# Nanobody variants against EthD

The target is EthD, an ethyl tert-butyl ether degradation protein from Alphaproteobacteria. Its site is a mostly helical surface that mixes hydrophobic side chains with several glutamates.

Target sequence: MIVRQAFFEGAIHSGREDAFKAYVANILMPMWLEFPGIREVRVLYAVERDEGAPAYPMVLWTQYDSREALAKALASPVRYESREATKGLLEMFDGHIHHHVFDLTLRG

Starting nanobody (VHH): QLQLVESGGGLVQAGGSMRLSCAASGTIEYALVGWHRQAPGKQRELVAKIIATITSYDDSVKGRFTISRDNTKNTVYLQMNSLKVEDTAVYYCAARVYGRNRKTYWGQGTQVTVSS

Predicted complex (target, then binder):
Amino acid sequence: MIVRQAFFEGAIHSGREDAFKAYVANILMPMWLEFPGIREVRVLYAVERDEGAPAYPMVLWTQYDSREALAKALASPVRYESREATKGLLEMFDGHIHHHVFDLTLRG
Amino acid sequence: QLQLVESGGGLVQAGGSMRLSCAASGTIEYALVGWHRQAPGKQRELVAKIIATITSYDDSVKGRFTISRDNTKNTVYLQMNSLKVEDTAVYYCAARVYGRNRKTYWGQGTQVTVSS
């Protein structure tokens, strides 16, 4: 099982938190659910972090059967459409998006 | 079922302006809405599209056409300025609703004729 996470490092613009969440839920989430081979999508909003830790207001968590399945999803037309739509989200955000790919080996 | 109805087409002289409207029977706030056109003997082509605040245009219409949306009226517009004879086509509105059961809805089209 492969997990790809997008870490939104930075800050949501003050007073835009509800608009940011609505954009994710109504514009981006439906697009992500169309990614070929995608098994699950989780959107995580930060509630707490250690002193001095980087701020991650949001993390996108996506799951695939394999690295090959992930590669097919990332090459799909809907993936490029979601990247274009993400520009609207970034109008409410100061920071960077980091992507990391993990091997999911143990599940509870 | 979402229904789309285009209006505003007609005859216009080259260099003129025209605004097309695409009225939807329900909310299109979260849909990708596009204007497509089909000239005689040619394939249908995407001209402009909008999702949320993000717009995109075919190179042939950049700087002349503007797509916009009014969510309170469930309507998308195409403002067409500096019209050319080459812009003559049937213009179609399409709305793509994303999700696990994606759907695309099309209008019936409106004729735009640009005379020299």

Numbering runs sequentially along each chain rather than by an antibody scheme, and residues belong to the nanobody unless marked as the target's. All structures and effects here are computed from models of the interface, not measured.

At the start, Y30 in the CDR1 loop rests on target N26 and I27. In CDR2, I51, A52 and I54 together cover target Y23, I27, M31, K87 and G88. CDR3 meets target P30, M31, L33, E34, V78 and E81. Each variant is made from and compared with the working design, the best one so far.

1. What does T55I/R96Y/N101G do to the starting design? It is predicted to be deleterious. The CDR3 swap R96Y removes salt bridges to target E34 and E81, whereas T55 and N101 have no steady contacts to lose. The variant has no reliable pose, and the swaps' effects cannot be separated.

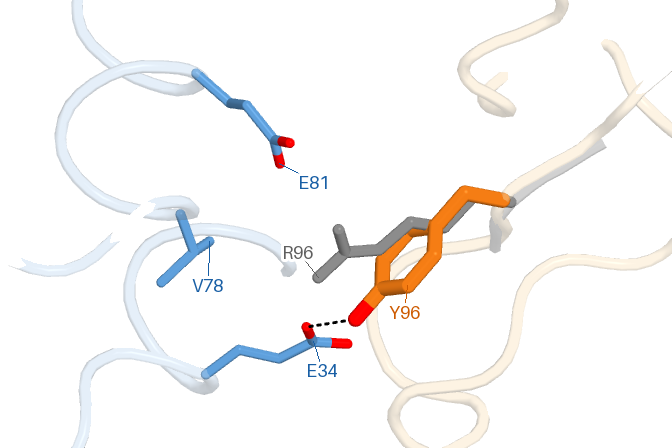
R96Y near target E34, V78 and E81, with the old side chain gray, the new one orange and target residues blue. The close-ups each come from a single predicted structure, whose polar contacts are dashed; the text follows the consensus of the predictions, so the two can differ.

2. How does I51D/T53K/R96K fare? It is expected to hurt badly. I51 lies against target I27 and M31, a hydrophobic patch where aspartate's charge would probably be costly to bury. T53 only grazes the target, and K96 keeps a positive charge, but the model cannot place this variant with confidence.

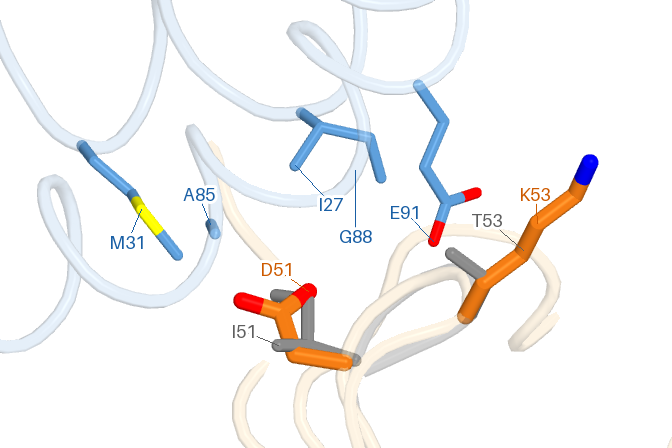
I51D and T53K overlaid on the working pose, with target I27, M31, G88 and E91.

3. What about I51F alone? It is expected to enhance affinity and joins the working design. Phenylalanine touches target I27 and M31 as isoleucine does, perhaps covering them more fully. The gain comes despite lost packing elsewhere: A52 on target Y23, I54 on target K87 and Y98 on target E34.

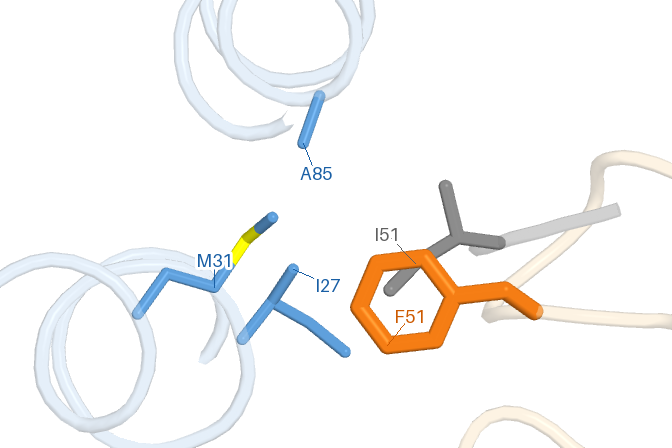
I51F beside target I27, M31 and A85.

4. What follows from F51L/A52F/R100N? The set is predicted to be strongly deleterious. It removes the ring at 51, adds bulk where A52 brushes target I27, and replaces an arginine that lies on target L33 and hydrogen-bonds to the backbone of target R39. Without a dependable pose, crowding and lost contacts are both plausible causes.

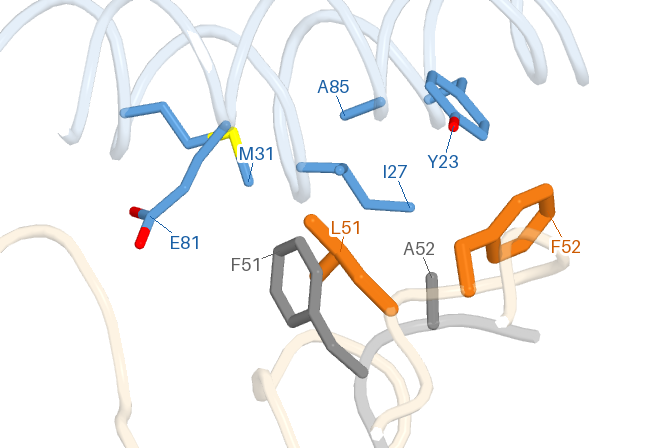
F51L and A52F with target Y23, I27 and M31.

5. How does T53N/R96H/R102G compare? It is predicted to be beneficial, and all three swaps carry forward. H96 hydrogen-bonds to target E34 in place of arginine's salt bridge, G102 gives up most of the packing on that glutamate, and position 53 has no steady partner before or after. These contacts do not explain the gain.

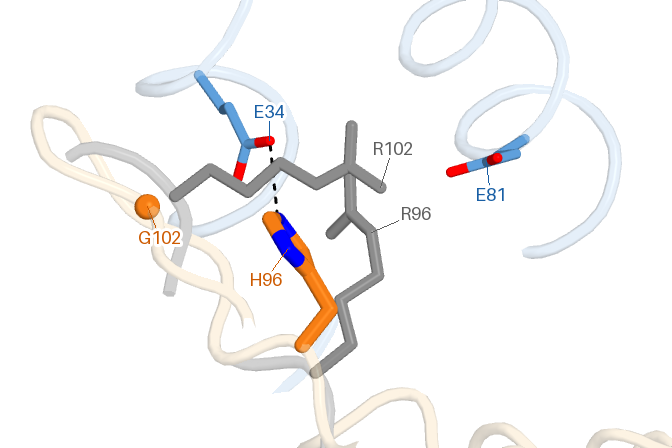
R96H and R102G near target E34 and E81.

6. What happens with F51L/Y98R/G102S? It is expected to reduce affinity sharply. In CDR3, Y98 nestles against target P30, M31 and V78 and hydrogen-bonds to target E81. Arginine may suit that largely nonpolar spot poorly despite the nearby glutamates, though the pose is uncertain and the other swaps could contribute.

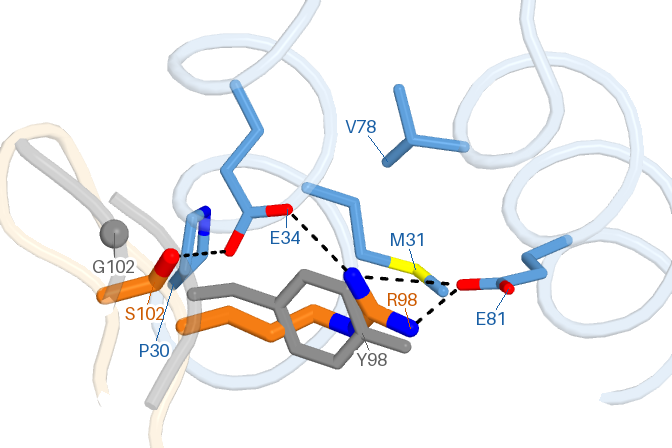
Y98R and G102S among target P30, M31, E34, V78 and E81.

7. What is the effect of F51L/T55I/H96Y? It is expected to hurt. L51 still meets target I27 and M31, I55 makes no lasting contact, and Y96 both hydrogen-bonds to and leans on target E34. A52 even regains target Y23, and N53 bonds to target E91, so the contacts leave the decline unexplained.

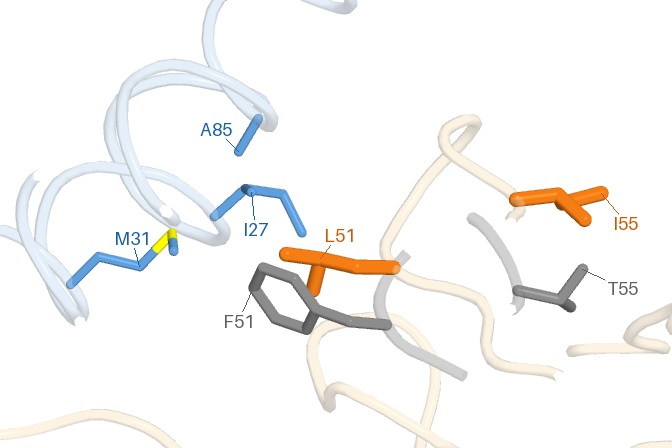
F51L and T55I with target I27, M31 and A85.

8. Where does Y30P/F51M/R100N lead? It is predicted to be highly deleterious. Two rings that together cover target N26, I27 and M31 disappear, as does the arginine reaching target L33 and the backbone of target I38. Proline might also reshape CDR1, but there is no trustworthy pose to check.

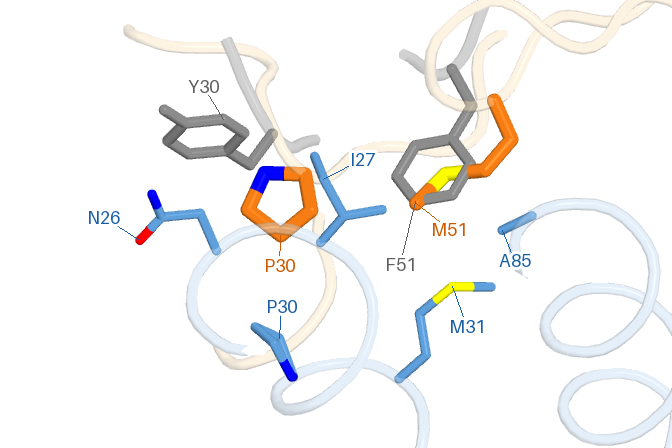
Y30P and F51M beside target N26, I27, P30 and M31.

9. What does Y30T/H96R/Y98K bring? It is expected to hurt greatly. No clear binding mode emerges. Arginine at 96 is compatible with earlier poses, so suspicion falls more on the lost tyrosines, Y30 over target N26 and I27 and Y98 over target P30, M31 and V78.

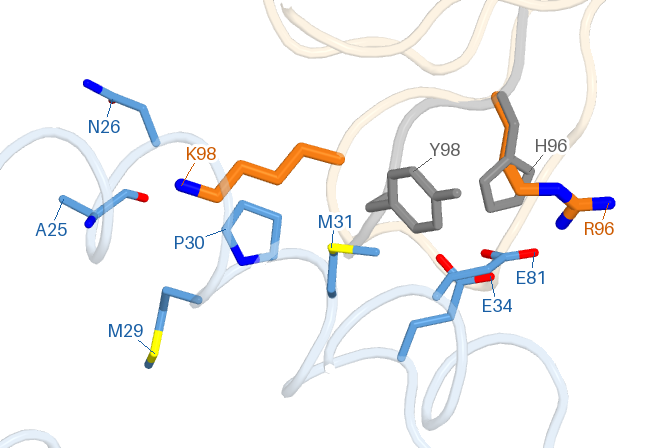
Y98K and H96R overlaid on the working pose, with target P30, M31, E34 and E81.

10. How about F51L/Y98N/R100H? This variant is expected to reduce affinity severely. Its placement is uncertain, but all three side chains shrink. Small, polar asparagine probably cannot replace a ring against target P30, M31 and V78, and histidine may not reach the backbone of target I38.

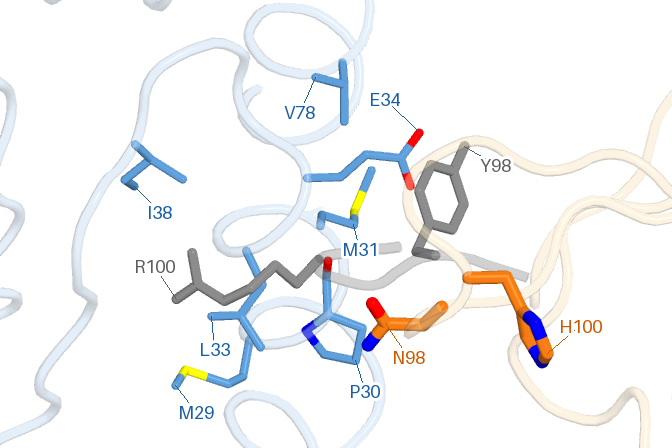
Y98N and R100H laid onto the working pose, near target P30, M31, L33 and I38.

11. What comes of Y30L/F51T/R100A? It is predicted to be strongly deleterious. L30 still covers target N26 and I27, but T51 leaves target I27 and only skims target M31 and E81, while A100 hardly reaches target L33. Y98 loses its hydrogen bond to target E81. A new salt bridge from K49 to that glutamate apparently cannot offset the thinner packing.

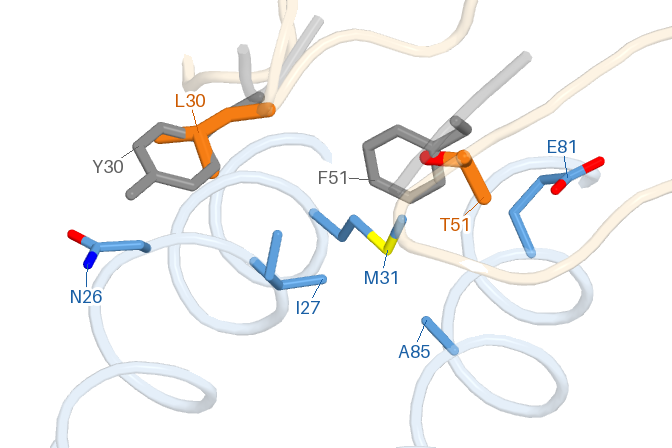
Y30L and F51T with target N26, I27, M31 and E81.

12. How does F51D/H96L/Y98E turn out? It is expected to hurt severely. Carboxylates replace both rings that touch target M31, and leucine's side chain cannot hydrogen-bond to target E34. The model finds no convincing pose, plausibly because negative charges suit neither the hydrophobic patch nor the surrounding glutamates.

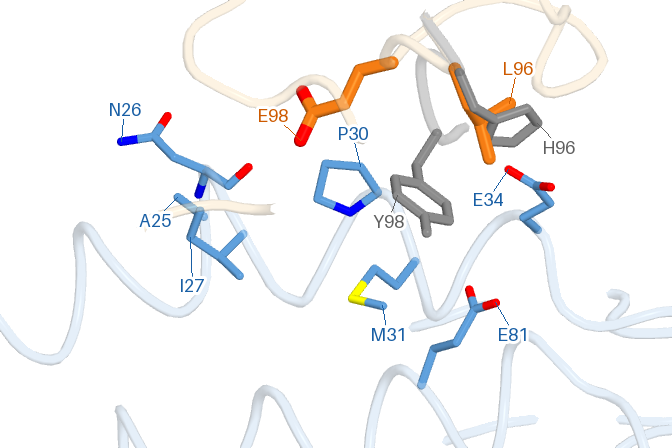
Y98E and H96L overlaid on the working pose, with target P30, M31, E34 and E81.

13. What does Y98T do on its own? It is expected to reduce affinity greatly. This swap alone leaves the nanobody without a reliable pose. Threonine keeps a hydroxyl but is probably too short to span target P30, M31 and V78 or to reach target E81.

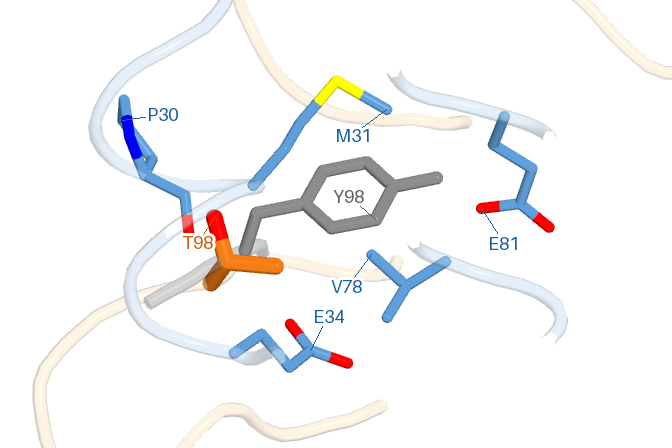
Y98T laid onto the working pose, among target P30, M31, V78 and E81.

14. What happens with F51I/I54V/Y98F? It is expected to help and becomes the working design. F98 keeps the packing on target P30, M31 and V78 but loses the hydrogen bond to target E81, which now contacts L32 and forms a salt bridge with K49. I51 meets target I27 and A85, leaving target M31. V54 gains light contacts and A52 picks up target Y23, while R100 loses its bond to target I38. The gain may reflect this overall resettling, and no single swap can be credited.

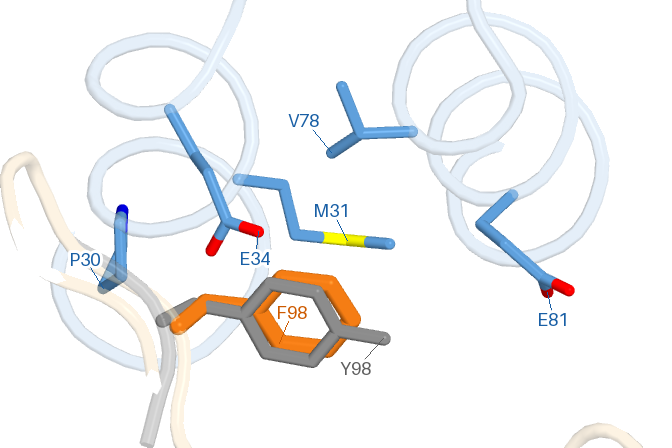
Y98F beside target P30, M31, V78 and E81.

15. How does F98I/G99N/R100Q fare? It is predicted to be highly deleterious. Isoleucine is hydrophobic but lacks the flat ring, and glutamine shortens the side chain lying on target L33. G99 hydrogen-bonds through its backbone to target E34 and the backbone of target P30, a close approach that asparagine might obstruct. The new pose is unresolved.

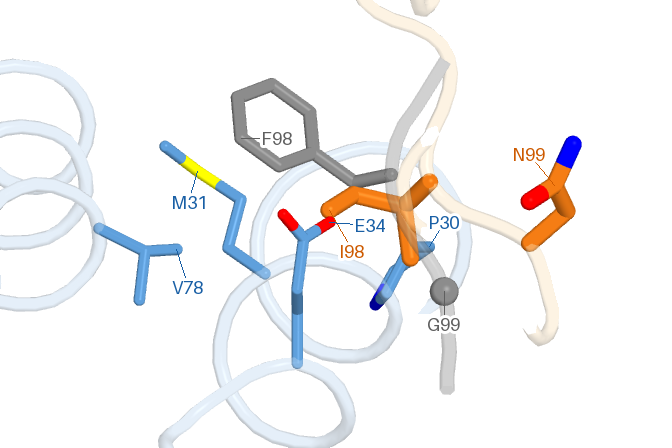
F98I and G99N overlaid on the working pose, with target P30, M31, E34 and V78.

16. What about E29W/G99V/R100G? It is expected to hurt badly. In CDR1, E29 only grazes target I27. In CDR3, branched valine could disturb the backbone bonds at 99, and G100 has no side chain to lay on target L33. With no firm pose, either loss or the tryptophan's bulk could be responsible.

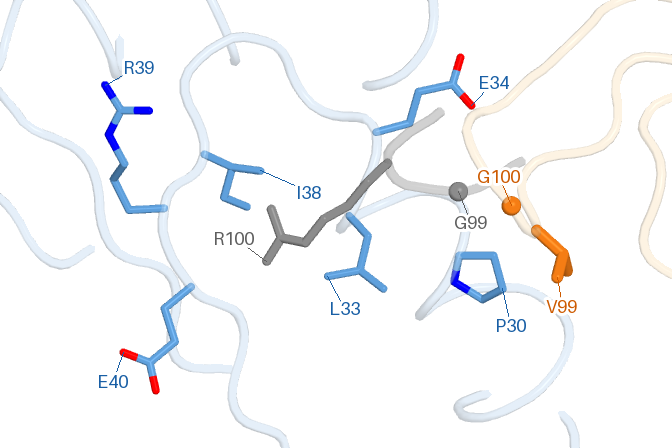
G99V and R100G laid onto the working pose, near target P30, L33 and E34.

17. What does F98Y do by itself? It is predicted to be neutral, so F98 stays. Tyrosine covers the same target P30, M31 and V78 and adds target E34, while I51 regains target M31. The hydrogen bond to target E81 does not return. The ring, rather than the hydroxyl, seems to be what counts here.

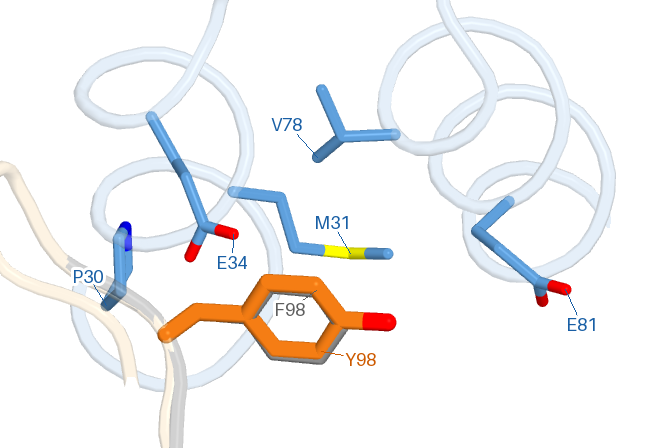
F98Y among target P30, M31, E34, V78 and E81.

18. How does N53S/H96A/G99E compare? It is expected to reduce affinity sharply. The swaps shorten N53, which now hydrogen-bonds to target E91, and remove the histidine bonded to target E34. Glutamate at 99 may also crowd target P30 and repel target E34, although no secure pose is available to show this.

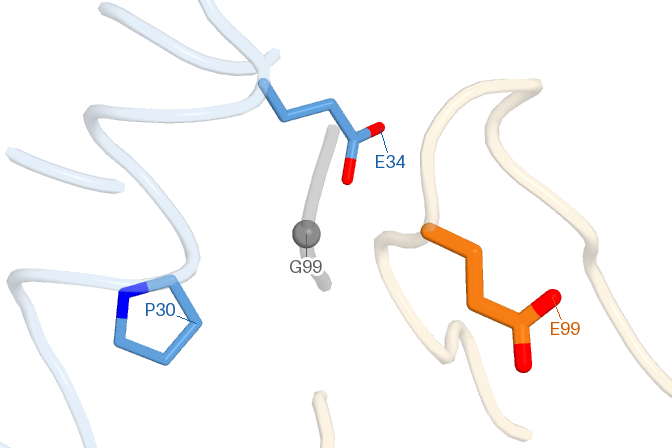
G99E overlaid on the working pose, beside target P30 and E34.

The best design overall is variant 14, which is expected to enhance affinity greatly over the start. It carries T53N/I54V/R96H/Y98F/R102G, with position 51 back at isoleucine, and its interface is predicted with confidence.

Final sequence: QLQLVESGGGLVQAGGSMRLSCAASGTIEYALVGWHRQAPGKQRELVAKIIANVTSYDDSVKGRFTISRDNTKNTVYLQMNSLKVEDTAVYYCAAHVFGRNGKTYWGQGTQVTVSS

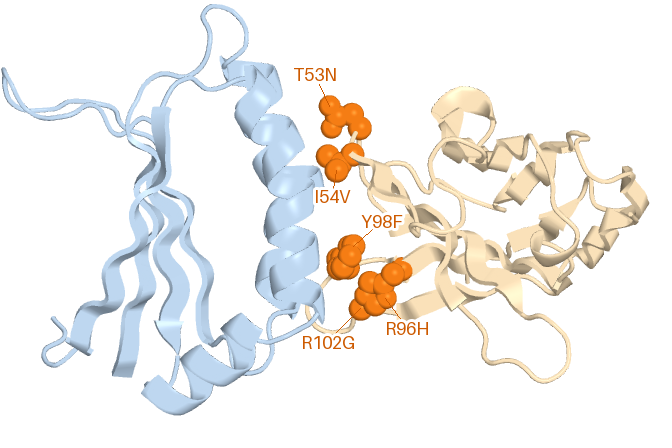
The final complex, with the target pale blue, the nanobody pale orange and side chains that differ from the start as orange spheres.

What does this target want from a binder? The predictions most clearly favor an aromatic ring at 98, against target P30, M31 and V78, where phenylalanine and tyrosine serve about equally. They also favor a sizeable hydrophobic residue at 51, on target I27. Phenylalanine beats isoleucine as a lone swap, although the best design uses isoleucine alongside other changes.

Around that core, the favored design has Y30 on target N26 and I27, glycine at 99 for close backbone hydrogen bonds, and R100 on target L33. It gives the target's glutamates polar partners: H96 for target E34, K49 for target E81 and N53 for target E91. Support for these choices is less direct, since none is tested alone.

The predictions argue against a small side chain at 98 and, from combined swaps, against charged residues at 51 or 98, any side chain at 99, and trimming the residues at 30 and 100.